Biochemist: The target is a Bacteroidota protein containing a type I restriction enzyme R protein N-terminal domain. Its sequence, possibly just one domain, is: MSITPELNIPLYSSRLKVEDGIHFIFDEFRRKWVKLSPEEWVRQQFLMFLVKSLNYPASAIAVEKKLVYNGLTRRPDAVISGPNAALLMVIEFKKTDVVVDEKTFLQAATYISMLKTPYMLISNGLNHYCCYINRENNSISYLSKIPDYQELIDMVS

The starting minibinder is: MKEKKNGFEIEFVPENLAEIFKYVNKEGDVKEIRNKIPIESDEWVLYLLRIIFYLHKLKNSKDEKEREEAKKKIKEIIKELLEYIEKVEKERQ

Here is the predicted structure of the unmutated complex.
Amino acid sequence: MSITPELNIPLYSSRLKVEDGIHFIFDEFRRKWVKLSPEEWVRQQFLMFLVKSLNYPASAIAVEKKLVYNGLTRRPDAVISGPNAALLMVIEFKKTDVVVDEKTFLQAATYISMLKTPYMLISNGLNHYCCYINRENNSISYLSKIPDYQELIDMVS
Amino acid sequence: MKEKKNGFEIEFVPENLAEIFKYVNKEGDVKEIRNKIPIESDEWVLYLLRIIFYLHKLKNSKDEKEREEAKKKIKEIIKELLEYIEKVEKERQ
């Protein structure tokens, strides 16, 4: 598999380098070089898609934020914040050849149970699953498209 | 009351859950169970996410074997949910 496989979202220019035979990509959100892998490629391109195409502020995106809850450490791939630092969405990424299955949903659902976010998103760069959890009426919806940032905020307001 | 923007591909609401409970629970009284369990439990969300994952497959898959597997999985998850509800009720007594 290519380390930068084709995705079904617009690809964005990224800073890449090779140092001692190891490929790196610059993470615009953490402002540092990270090792490039097929999964890291999906993460970086998807998050840039949120910023560039769906108007998510870069400052609303936290990458691999460490969370400690009841002595357990959790680190979702990305978390989206809204106004007043409210946590709105947990995102989990997989590389393109990983099938998104029930196990993947359970992993993300654990983060949602802990963080109580109204949105969950899972992507392998080719298949994107976005769910809205309405705890007021105990409903869960699959969304027909990934919402832009204003739609995300409007839904929970 | 806020109006929602219509953008849902699949929506799983409490009414759907009640219908599923009646389908799986041949004789039980679903009303009393629903009032005590779904509101309080983070694990409730886990069961719903598993169900909606397979509902999405059931709606969108063109492979009949995959659709049949999804139906089977939904029934299994509902049985697990009913067992969870019974366990929680016993702990409250």

Where does it sit?

Structural biologist: Its second helix lies against a target helix spanning Glu102 to Ser113 and the neighbouring sheet, while its first strand pairs with the target strand around Tyr142. The binder has 93 residues, so numbers from 100 upward always mean the target. All structures and outcomes here are computed predictions, and real binding may differ.

Biochemist: Each round is compared with the parent, the best design so far. What do Leu46→Phe and His56→Val do?

Structural biologist: Together they are predicted to be very helpful, giving a new parent. Both lie on the second helix. Leu46 touches Ala109, whereas the larger phenylalanine also reaches Thr110 and Ser113. Val56 keeps histidine's partners, Tyr129 and Tyr142. Better nonpolar packing may explain the gain, but the strand pairing also shifts, and neither mutation is tested alone.

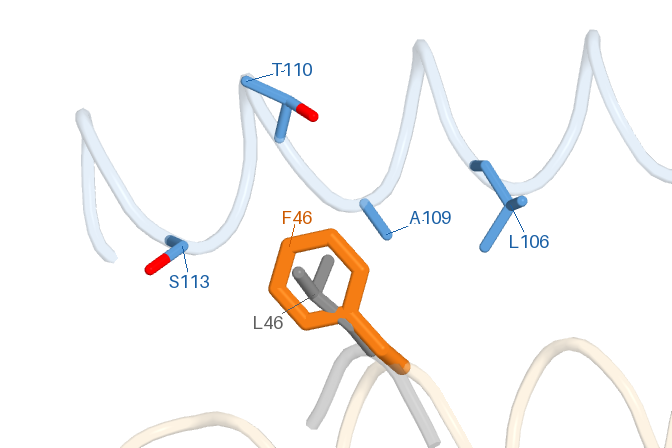
Leu46→Phe, with the old side chain gray, the new one orange, and target residues Leu106, Ala109, Thr110 and Ser113 blue. Only one of the repeated predictions is pictured each time, with dashes for its possible hydrogen bonds; a bond that most other predictions lack is treated as absent in the text.

Biochemist: What about Asp42→Ser, Phe53→Tyr and Tyr54→Arg?

Structural biologist: That set is predicted to be very harmful. In the parent, loop residue Asp42 forms salt bridges with Lys116 and Arg135. Along the helix, Phe53 rests against Asp101, Glu102 and Phe105, and Tyr54 hydrogen-bonds to Glu102. The variant cannot be placed reliably, so its contacts are unknown.

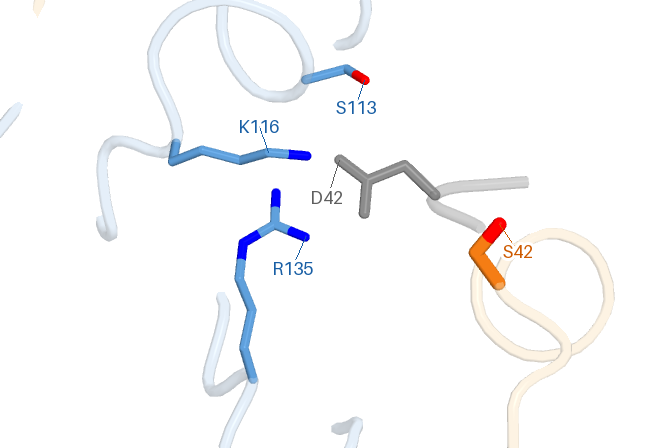
Asp42→Ser near Ser113, Lys116 and Arg135, with the variant overlaid on the parent's pose.

Biochemist: And Trp44→Met with Leu49→Phe?

Structural biologist: The prediction is strongly harmful. On the second helix, Trp44 covers Ile133 and Asn138 through Ile140, while methionine finds no lasting contact. Phe49 gains Ile112 and Ile133 but loses Phe105, and the binder shifts. Lost coverage or crowding could be responsible.

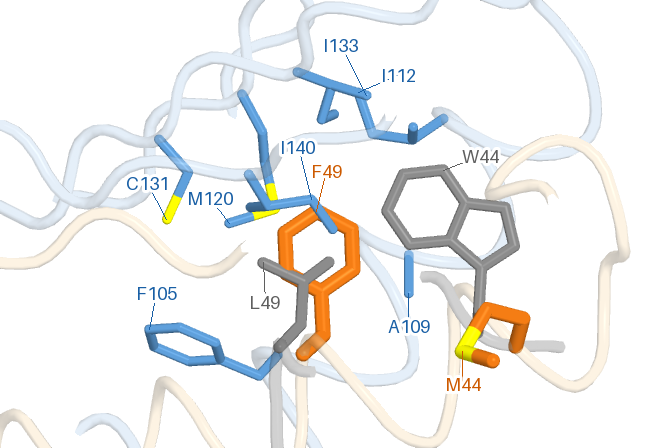
Leu49→Phe and Trp44→Met, with Phe105, Ile112, Met120, Ile133 and Ile140.

Biochemist: How does Ile85→Arg fare?

Structural biologist: It is predicted to be harmless, with no real gain, so the parent stays. Neither side chain at this third-helix position steadily touches the target.

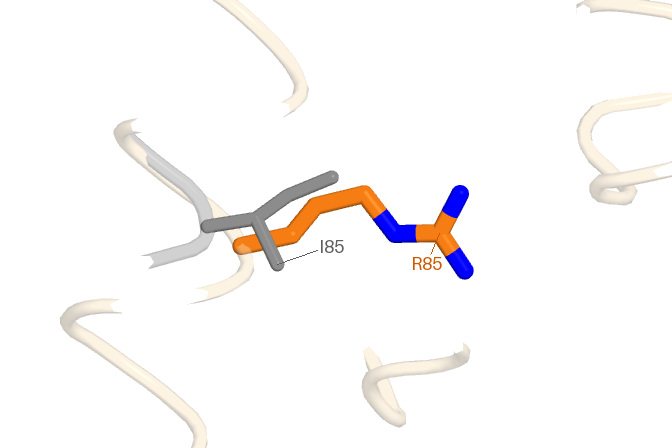
Ile85→Arg, with no target residue close enough to draw.

Biochemist: What happens with Asn6→Leu and Leu49→Trp?

Structural biologist: They are expected to be very harmful. Loop residue 6 loses its hydrogen bonds to Ser144. Leu49 sits among Phe105, Ala109, Met120, Cys131 and Ile140; tryptophan reaches Ile122 and bonds to the Phe105 backbone, but gives up Ile140. This hydrophobic pocket may suit leucine better than either aromatic replacement, though both come with another mutation.

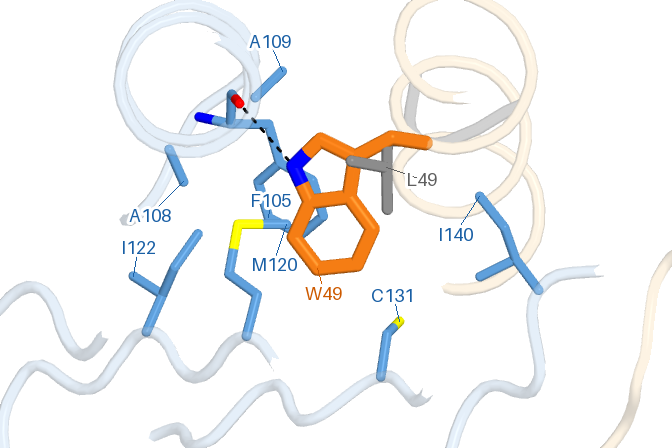
Leu49→Trp among Phe105, Ala109, Met120, Ile122, Cys131 and Ile140.

Biochemist: And Ile39→Asp with Asp42→Glu?

Structural biologist: These loop mutations are predicted to be harmless, but are not carried forward. Asp39 only grazes Asn138, where isoleucine packs. Glu42 loses aspartate's hydrogen bond to Ser113 yet keeps both salt bridges, suggesting that charge matters more than length here.

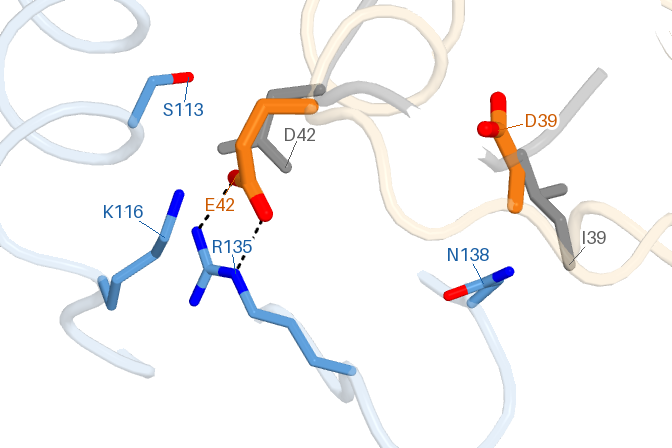
Asp42→Glu and Ile39→Asp beside Ser113, Lys116, Arg135 and Asn138.

Biochemist: What of Ile10→Asn and Asp42→Asn?

Structural biologist: This round is predicted to be harmful. Neutral Asn42 hydrogen-bonds to the Ser113 backbone but forms no salt bridges. Strand residue 10 also loses its backbone bond to Ile140 and the binder moves, so charge may be only part of the explanation.

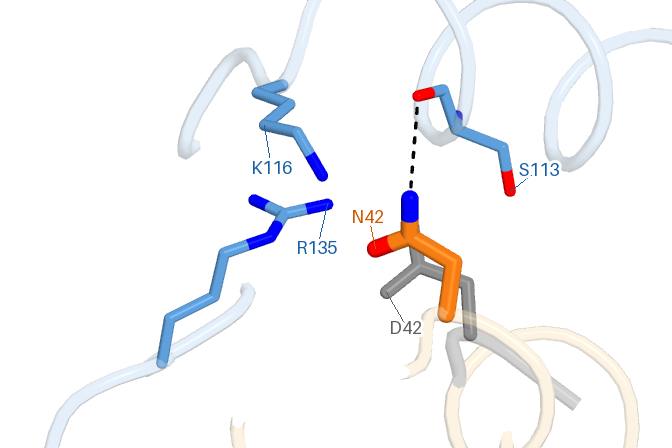
Asp42→Asn with Ser113, Lys116 and Arg135.

Biochemist: How about Gly7→Gln and Val56→Phe?

Structural biologist: Harmful, according to the prediction. Phe56 meets the same tyrosines as valine, while loop residue 7 loses its faint contact with Tyr142 and Ser144. The binder shifts, and the backbone bonds from Asn6 and Phe8 disappear. Extra bulk at either position might disturb the fit.

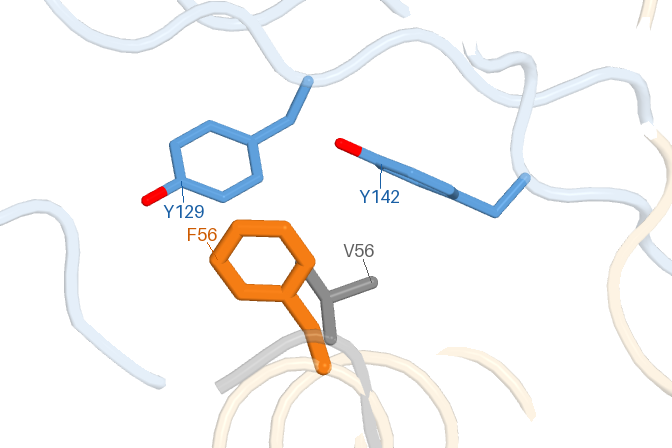
Val56→Phe beside Tyr129 and Tyr142.

Biochemist: What follows from Glu9→Phe, Phe53→Ala and Val56→Ala?

Structural biologist: The combination is predicted to be very harmful, leaving no dependable placement. In the parent, strand residue Glu9 hydrogen-bonds to Ser139, which a phenylalanine side chain cannot do. The alanines also remove much of the surface that meets Phe105 and the target tyrosines. Any of these could contribute.

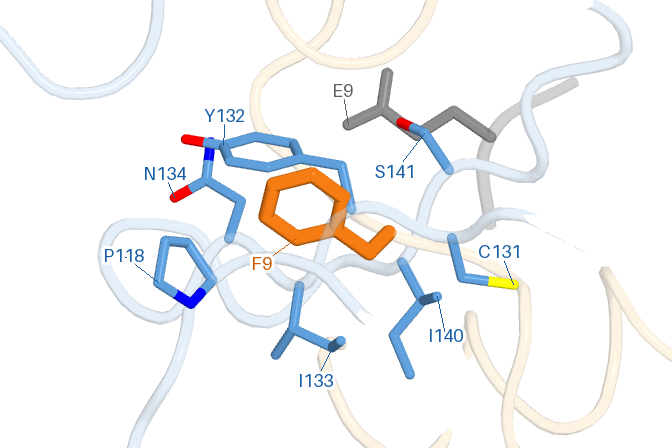
Glu9→Phe, with the variant overlaid on the parent's pose, near Cys131, Ile133, Ile140 and Ser141.

Biochemist: And Phe53→Gln alone?

Structural biologist: It is predicted to be very harmful, and the binder's position again becomes uncertain. Here the effect belongs to one mutation. A flexible, polar amide probably cannot replace the ring's packing against Asp101, Glu102 and Phe105.

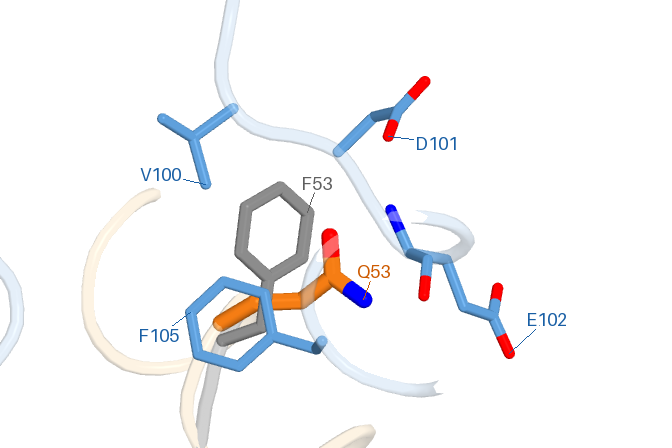
Phe53→Gln with Val100, Asp101, Glu102 and Phe105.

Biochemist: What do Phe12→Val, Val13→Ser and Val45→Ile do?

Structural biologist: They are predicted to be helpful, and all three enter the parent. On the helix, Val45 only brushes the target, whereas the longer isoleucine packs against hydrophobic Ile112, Ile133 and Ile140. The strand returns to its starting register: residue 12 pairs with Ile140 instead of Asn138, and Ile10 with Tyr142. In the adjoining loop, Ser13 gains contact with Ser139. The benefit could come from any of these.

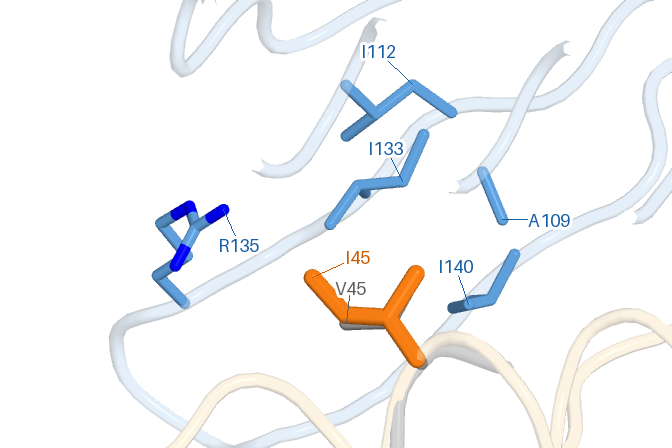
Val45→Ile among Ala109, Ile112, Ile133, Arg135 and Ile140.

Biochemist: How does Phe8→Val compare?

Structural biologist: This mutation is predicted to be helpful and is carried forward. In the loop before the strand, Phe8 merely skims Tyr142, while valine settles against Ser141. Binder Ile52 also gains contact with Tyr142, so the smaller side chain may allow closer seating.

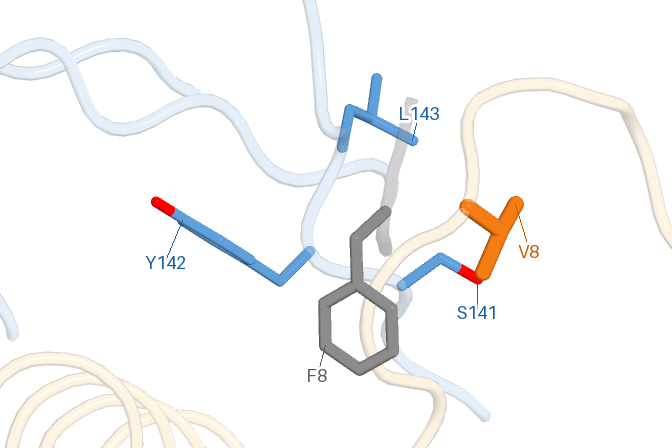
Phe8→Val near Ser141, Tyr142 and Leu143, with the earlier binder overlaid on the new pose.

Biochemist: What about Arg50→His?

Structural biologist: The predicted effect is harmful. From the second helix, arginine lies against Leu106 and forms a salt bridge with Glu102. Histidine keeps only Leu106, probably because it is shorter and mostly uncharged.

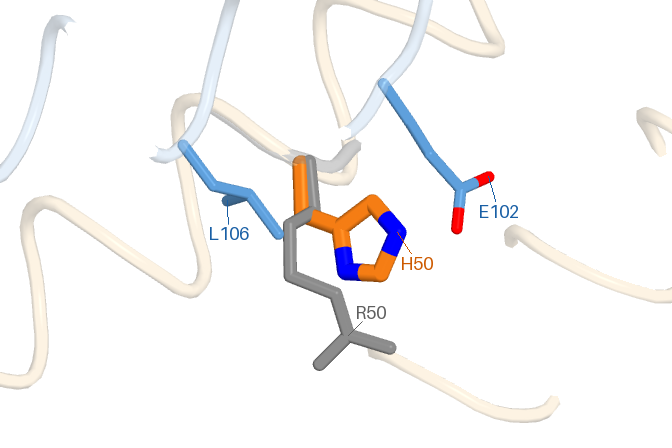
Arg50→His beside Glu102 and Leu106.

Biochemist: And Ile10→Val with Phe46→Asn?

Structural biologist: That pair is predicted to be harmful. Val10 preserves both the backbone bond and the packing with Tyr142. Phe46 covers Leu106, Ala109 and Thr110 in this parent, but small, polar asparagine reaches only Leu106. That loss seems the likelier cause, though it is not isolated.

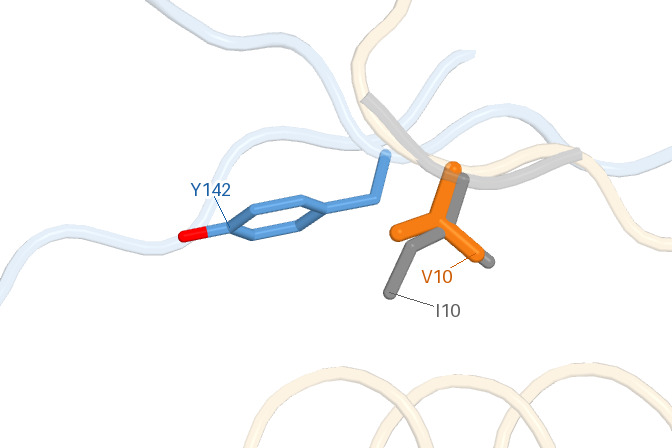
Ile10→Val beside Tyr142.

Biochemist: What comes of Glu9→Tyr and Glu11→Tyr?

Structural biologist: They are predicted to be harmless, and the parent stands. Tyr9 keeps glutamate's backbone bond to Tyr142 and its packing, while Tyr11 turns a glancing contact with Ser139 into a hydrogen bond. The contacts do not explain why that brings no gain.

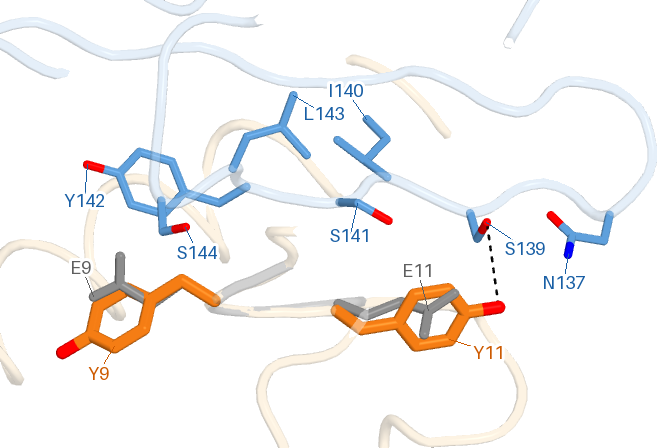
Glu9→Tyr and Glu11→Tyr along target residues Asn137 to Ser144.

Biochemist: Which design comes out best overall?

Structural biologist: The one carrying Phe8→Val, Phe12→Val, Val13→Ser, Val45→Ile, Leu46→Phe and His56→Val. It is predicted to be far better than the start, with a confidently modelled interface. Its sequence is: MKEKKNGVEIEVSPENLAEIFKYVNKEGDVKEIRNKIPIESDEWIFYLLRIIFYLVKLKNSKDEKEREEAKKKIKEIIKELLEYIEKVEKERQ

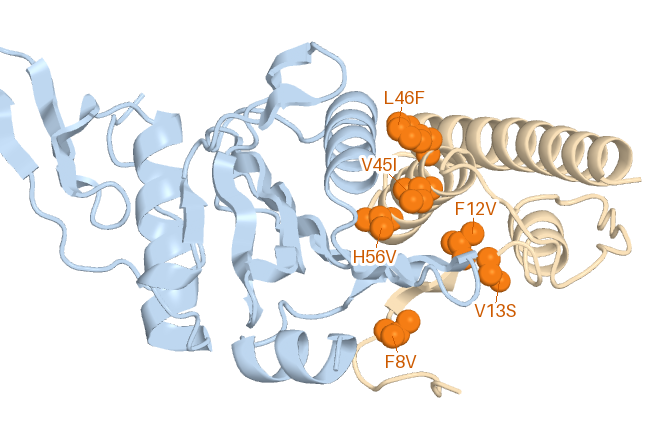
The whole complex, with the target pale blue, the binder pale orange and side chains that differ from the start as orange spheres.

Biochemist: So what does this target want from a binder?

Structural biologist: The predictions favor a helix with a fitted hydrophobic face. The clearest case is aromatic Phe53 against Phe105. Combined mutations also point to broad rings at 44 and 46, isoleucine at 45, leucine at 49 and compact valine at 56. Around that face, the predictions favor an acid at 42 for Lys116 and Arg135, and arginine at 50 beside Tyr54 for Glu102. Alongside it, they favor a strand paired with Ile140 and Tyr142, preceded by valine at 8.

They disfavor glutamine at 53 and histidine at 50. With less certainty, they also argue against aromatics at 49, smaller side chains at 44 or 46, and a neutral residue at 42.